# Design review of a nanobody against a PDZ domain-containing protein

The target was a PDZ domain-containing protein from *Amphimedon queenslandica*.

Target sequence: MECSTVIAASTLELVQIIVGLSPGQGLGLSIVGRRGSPTGDVPIYVKRILPESVLQKDSKIKTGDELVVVNDLIIHNVTKDYATEALTNVQGTVRLLLIQDL

Starting nanobody, numbered sequentially along the chain: EVQLLESGGGEVQPGGSLRLSCAASGFTISRYVTSWYRQAPGKQREWVSTILKVGITEYAESVKGRFTISRDNAKNTLYLQMSSLRAEDTAVYYCAKLAVRGAGYFRDESAYGYWGQGTLVTVKP

All structures and outcomes here were computed predictions, with nothing measured in an assay.

## 1. Binder positions 104 and 105

According to the prediction, the variant with glycine 104 to isoleucine and tyrosine 105 to arginine bound worse than the starting design, the first incumbent. In the binder's CDR3, Gly104 had made a backbone-to-backbone hydrogen bond with target Ile74, while Tyr105 lay against target Asp72 and Leu73. The variant could not be placed reliably, and neither mutation could be blamed alone.

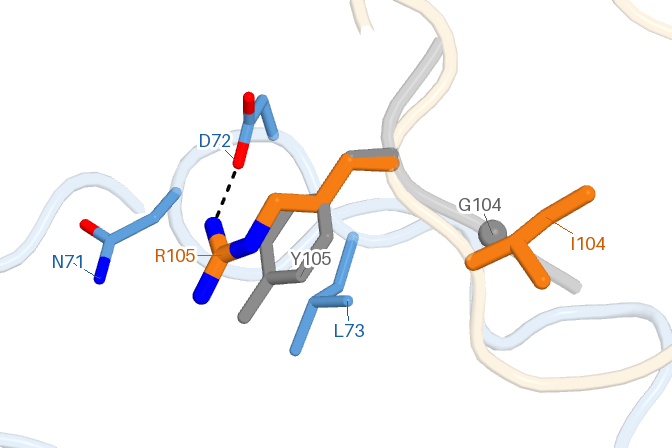
Glycine 104 to isoleucine and tyrosine 105 to arginine, with old side chains gray, new ones orange, and target Asn71, Asp72 and Leu73 blue. The close-ups each come from a single predicted structure, whose polar contacts are dashed; the text goes by what most predictions agree on, which may be fewer bonds.

## 2. Binder position 101

Arginine 101 to glycine left the binder's predicted hold looser than the incumbent's. Arg101 had formed a salt bridge with target Asp41, and the variant had no dependable pose. Losing that charge pair, or making CDR3 more flexible, may have been responsible.

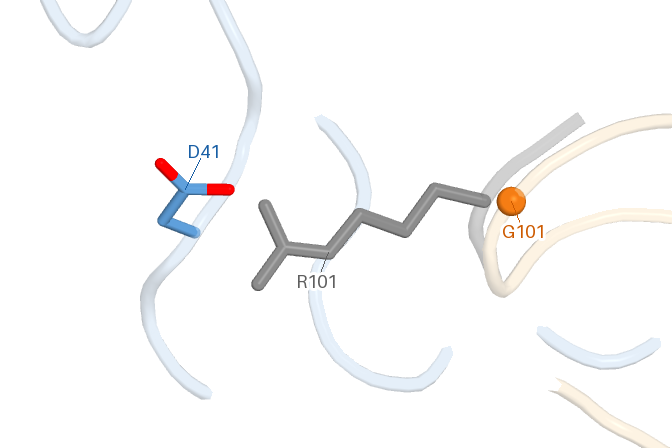
Arginine 101 to glycine, with target Asp41.

## 3. Binder positions 102 and 105

After glycine 102 to serine and tyrosine 105 to leucine, the modelled interface was plausibly less stable. Gly102 had only grazed target Ile74, Ile75, His76 and Val78, whereas Tyr105 had rested against target Asp72 and Leu73. No trustworthy arrangement emerged, so the cause stayed unresolved.

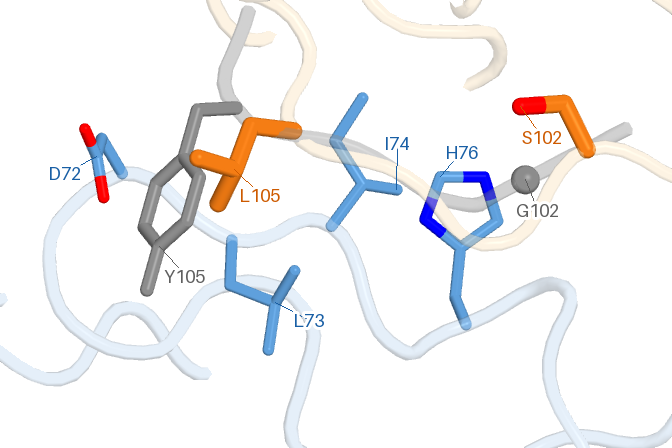
Glycine 102 to serine and tyrosine 105 to leucine, with target Asp72, Leu73, Ile74 and His76.

## 4. Binder position 101

When arginine 101 to proline was introduced, the predicted complex was weaker, and its geometry uncertain. Proline restricts a backbone and glycine frees it, yet both lost to arginine. Their shared inability to pair with target Asp41 was the simplest inference.

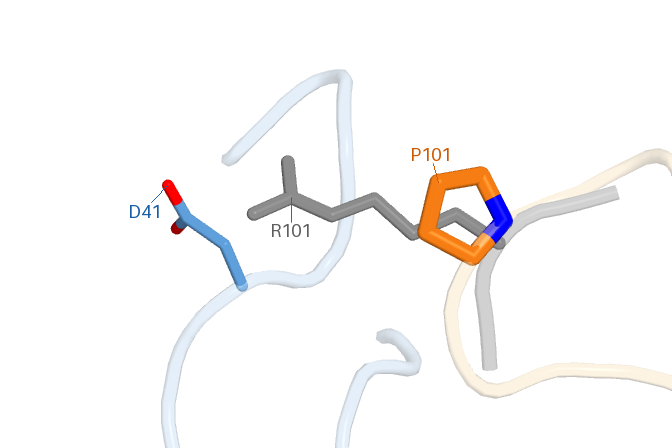
Arginine 101 to proline, with target Asp41.

## 5. Binder position 104

Introduced into the incumbent, glycine 104 to proline produced a loss in predicted binding. Proline lacks an amide hydrogen and cannot adopt many of glycine's conformations, so it may have disrupted the backbone bond to target Ile74. There was no reliable structure to confirm this.

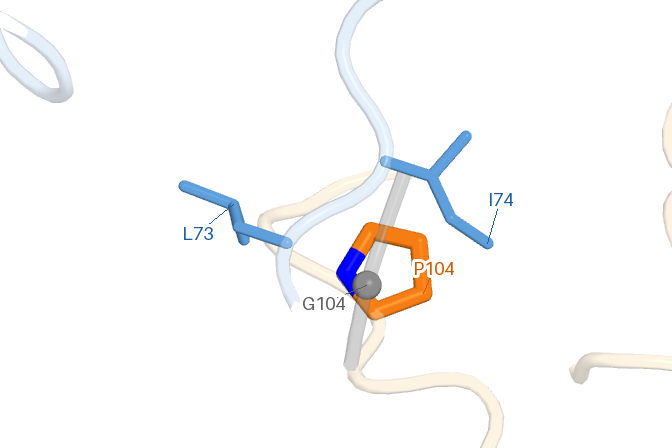
Glycine 104 to proline, with target Leu73 and Ile74.

## 6. Binder position 52

The computed outcome of leucine 52 to tryptophan was a loss of target engagement. Leu52, in CDR2, had made hydrophobic contact with target Ile74. The much larger indole may not have fitted there, although the variant's placement was too uncertain to tell.

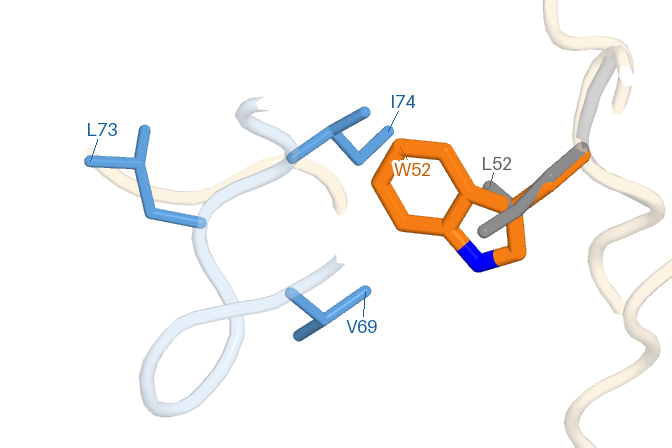
Leucine 52 to tryptophan, laid onto the incumbent's pose, with target Val69, Leu73 and Ile74.

## 7. Binder positions 58 and 106

The variant with glutamate 58 to aspartate and phenylalanine 106 to serine was predicted to bind worse than the incumbent. Glu58 had formed a salt bridge with target Arg95. Phe106 had lain against target Asp72 and Ile74, with a backbone hydrogen bond to the former. No convincing pose resulted, and either the shorter acid or the missing ring could have contributed.

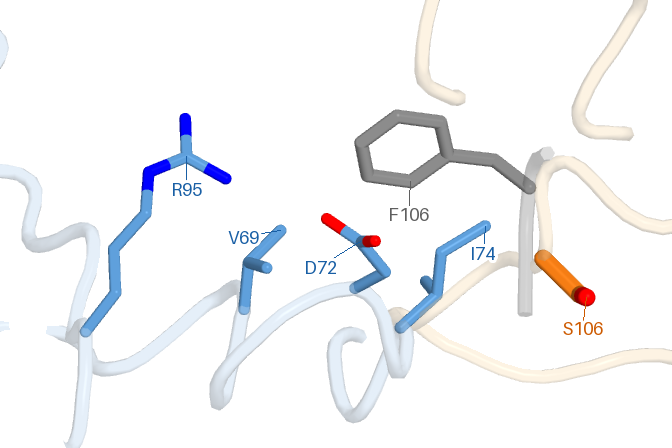
Phenylalanine 106 to serine, laid onto the incumbent's pose, with target Val69, Asp72, Ile74 and Arg95.

## 8. Binder positions 56 and 106

Isoleucine 56 to histidine with phenylalanine 106 to arginine loosened the binder's expected hold. Ile56 had nestled against target Leu14, Val68 and Ile99, a hydrophobic patch on the strands, and Phe106 against target Ile74. Both mutations brought polar groups to nonpolar surfaces, a plausible cost, but the new contacts could not be established. The starting design remained the incumbent.

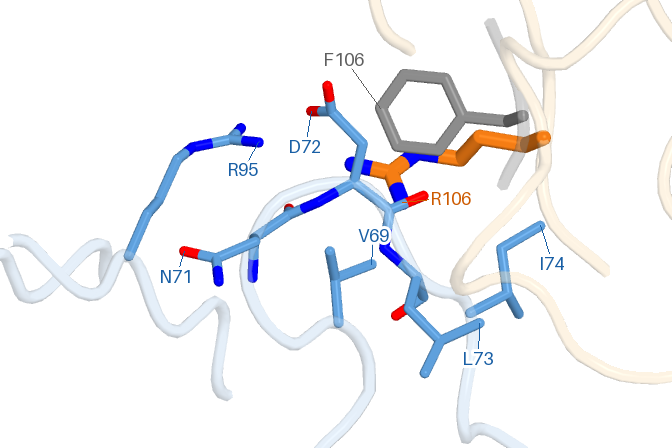
Phenylalanine 106 to arginine, laid onto the incumbent's pose, with target Val69, Asp72, Ile74 and Arg95.

## 9. Binder positions 105 and 107

After tyrosine 105 to arginine and arginine 107 to threonine, the modelled interface was plausibly more stable. Arg105 kept tyrosine's contacts with target Asp72 and Leu73 and took over the salt bridge to Asp72 from Arg107. Thr107 hydrogen-bonded to the same aspartate, and binder Ala103 gained contact with target Tyr82.

Arginine's long chain and charged tip seemed suited to a leucine beside an acid, though the mutations were not tested separately. Both were carried forward.

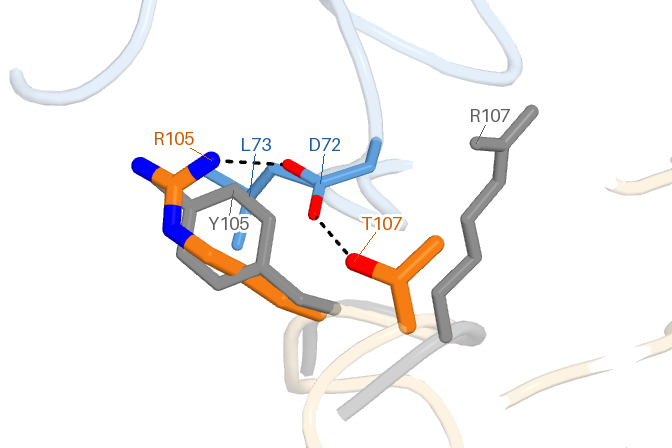
Tyrosine 105 to arginine and arginine 107 to threonine, with target Asp72 and Leu73.

## 10. Binder positions 53 and 103

When lysine 53 to tyrosine and alanine 103 to glycine were introduced, the predicted complex was far tighter. Tyr53 lay against target His76, as lysine had. Gly103 traded alanine's contact with target Tyr82 for a backbone hydrogen bond with target Ile74. The backbone of binder Gly104 gained a hydrogen bond to Tyr82, while binder Ile56 lost touch with target Ile99.

An aromatic partner for histidine and a more pliable CDR3 could each have helped. The variant became the incumbent with both mutations.

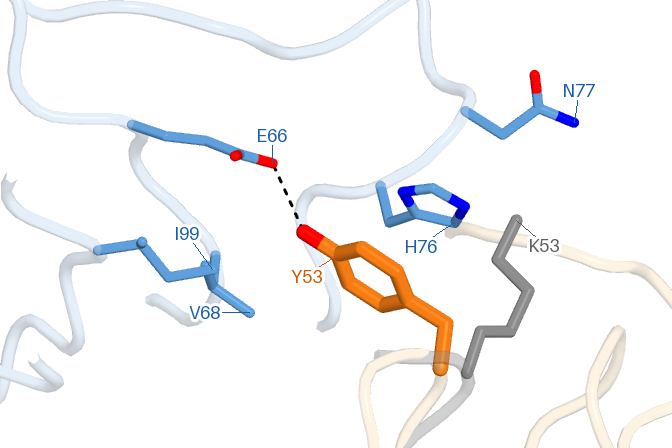
Lysine 53 to tyrosine, with target Glu66, Val68, His76, Asn77 and Ile99.

## 11. Binder positions 53 and 106

Introduced into the new incumbent, tyrosine 53 to serine and phenylalanine 106 to glutamate produced a large loss in predicted binding. Ser53 only brushed target His76 and Asn77. Glu106 kept the backbone bond to target Asp72 and contact with Ile74, but no longer rested against Val69 or Asp72.

Reduced packing and an acid placed near Asp72 were both possible costs. Renewed contacts of binder Val54 with target His76 and binder Ile56 with target Ile99 did not compensate.

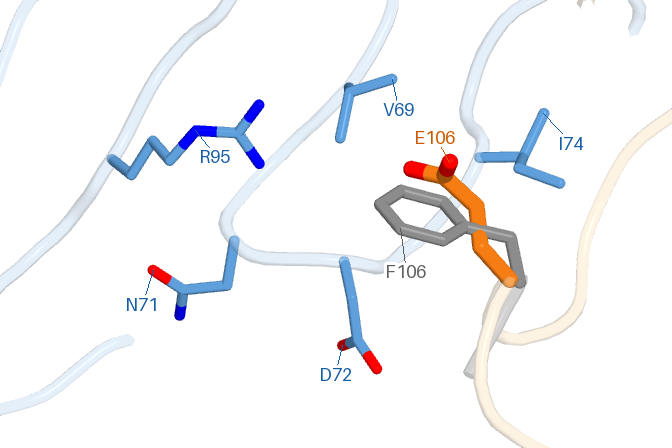
Phenylalanine 106 to glutamate, with target Val69, Asp72, Ile74 and Arg95.

## 12. Binder position 106

The computed outcome of phenylalanine 106 to methionine was poorer engagement. Met106 preserved the contacts with target Val69, Asp72 and Ile74, including the backbone bond, and binder Ile56 regained target Ile99. The contacts therefore did not explain the loss. A flat, rigid ring may simply have fitted better than a flexible thioether.

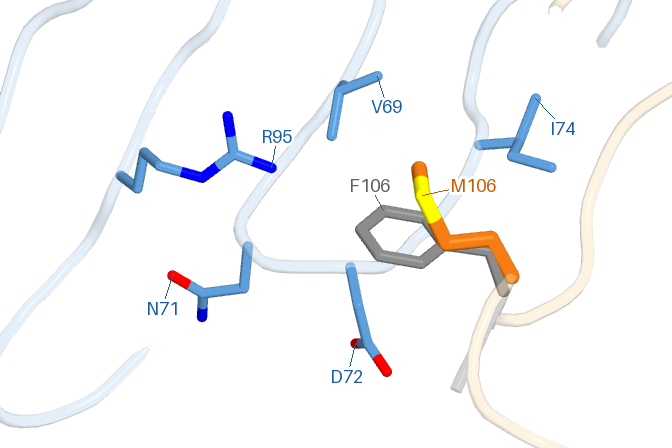
Phenylalanine 106 to methionine, with target Val69, Asp72, Ile74 and Arg95.

## 13. Binder positions 103 and 105

According to the prediction, the variant with glycine 103 to tyrosine and arginine 105 to asparagine bound far worse than the incumbent. Gly103 had bonded to the backbone of target Ile74, and Arg105 had paired with target Asp72. Tyrosine may have crowded the loop, and neutral asparagine could not supply a salt bridge, but without a credible pose neither explanation could be checked.

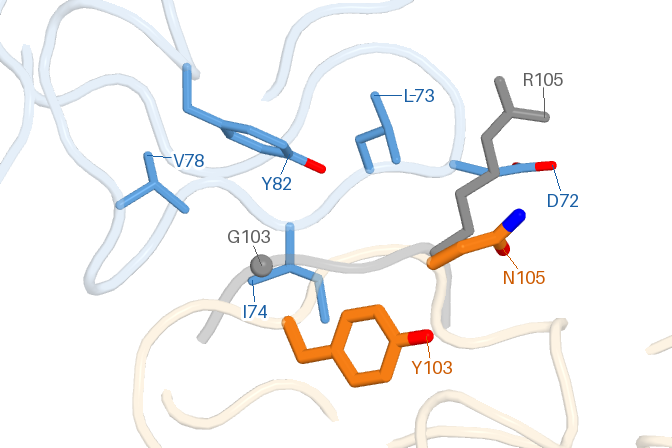
Glycine 103 to tyrosine and arginine 105 to asparagine, with target Asp72, Leu73, Ile74, Val78 and Tyr82.

## 14. Binder positions 53 and 105

Tyrosine 53 to lysine and arginine 105 to tyrosine, both reversions to starting residues, left the predicted hold looser. Lys53 still met target His76, and Tyr105 still met target Asp72 and Leu73, but the salt bridge disappeared. Binder Gly103 also lost its bond to target Ile74, while binder Ile56 regained target Ile99. The result suggested that the ring at 53, the charge at 105, or both mattered beyond simple contact.

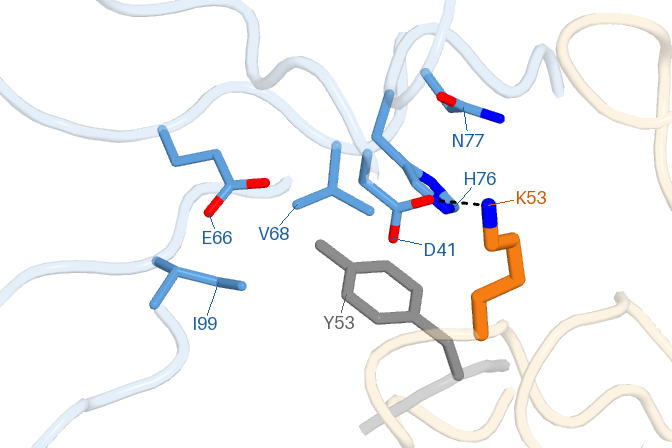
Tyrosine 53 to lysine, with target Asp41, Glu66, His76 and Asn77.

## 15. Binder positions 53 and 58

After tyrosine 53 to arginine and glutamate 58 to aspartate, the modelled interface was plausibly less stable. Arg53 gave up target His76 and only skimmed target Asp41 and Asn77, whereas Asp58 retained the salt bridge with target Arg95. Binder Gly103 lost its bond to target Ile74, although binder Val54 and Ile56 regained target His76 and Ile99, respectively. The contacts changed more at 53 than at 58, but neither mutation was isolated.

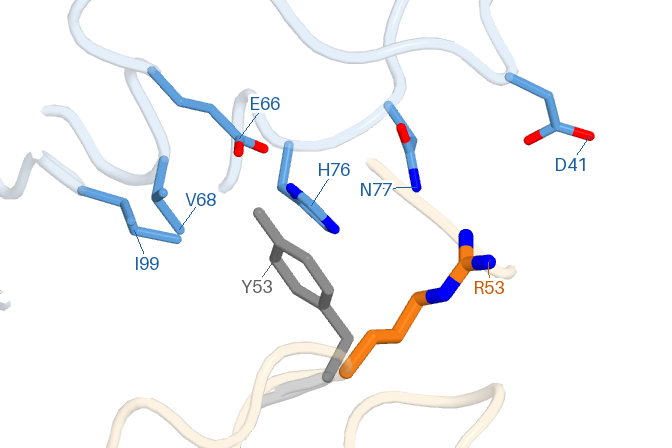
Tyrosine 53 to arginine, with target Asp41, Glu66, His76 and Asn77.

## 16. Binder position 102

When glycine 102 to threonine was introduced, the predicted complex was tighter, and the mutation was kept. Where glycine had scarcely reached the target, Thr102 hydrogen-bonded to the backbone of target His76 and leaned against target Val78. Threonine's hydroxyl and methyl groups probably suited this mixed surface.

Binder Tyr53 gained a hydrogen bond to target Asn77, and binder Val54 and Ile56 recovered target His76 and Ile99. The bond between binder Gly103 and target Ile74 was lost, so it appeared dispensable.

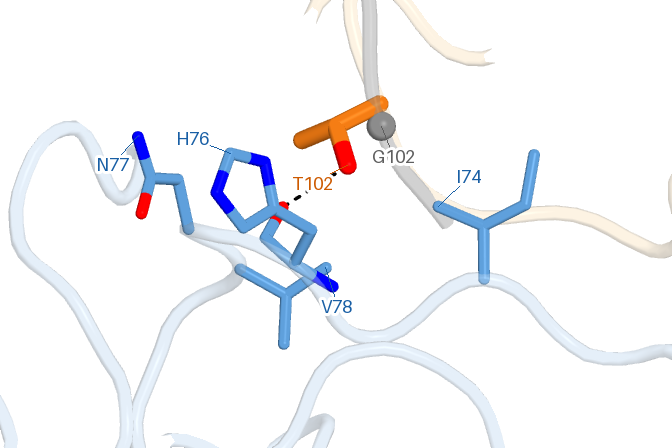
Glycine 102 to threonine, with target Ile74, His76, Asn77 and Val78.

## The final design and the target's preferences

Variant 16 was the best overall, with a confidently modelled interface and far better predicted binding than the start. It carried lysine 53 to tyrosine, glycine 102 to threonine, alanine 103 to glycine, tyrosine 105 to arginine and arginine 107 to threonine.

Final sequence: EVQLLESGGGEVQPGGSLRLSCAASGFTISRYVTSWYRQAPGKQREWVSTILYVGITEYAESVKGRFTISRDNAKNTLYLQMSSLRAEDTAVYYCAKLAVRTGGRFTDESAYGYWGQGTLVTVKP

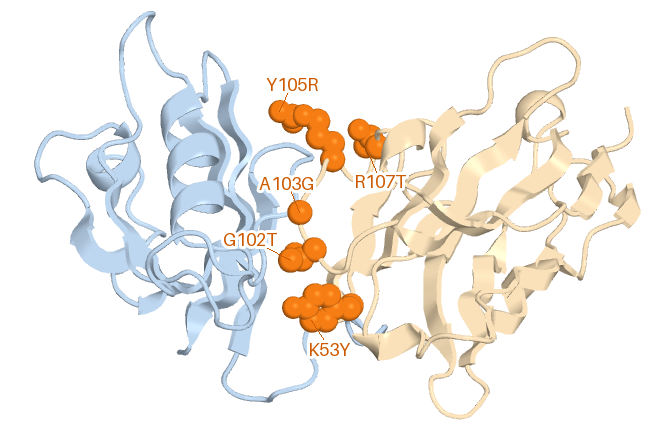
The whole final complex, with the target pale blue, the binder pale orange and side chains that differ from the start as orange spheres.

The predictions favored a CDR3 running along the target loop from Asp72 to Val78, held by backbone bonds from binder Gly104 and Phe106. They favored phenylalanine at 106 over target Val69 and Ile74, arginine at 105 with threonine at 107 around target Asp72, and threonine at 102 beside target His76 and Val78. Tyrosine at 53, facing His76, was favored together with glycine at 103. Retained throughout were the binder's hydrophobic Val33 and Leu52 against target Ile74, its Ile56 on the strand patch, and its acidic Glu58 opposite target Arg95.

As single mutations, the predictions disfavored tryptophan at 52, glycine or proline replacing Arg101, proline at 104 and methionine at 106. Polar residues at 106, histidine at 56, tyrosine at 103 and replacements for Tyr53 or Arg105 also looked best avoided, though that evidence came only from paired mutations.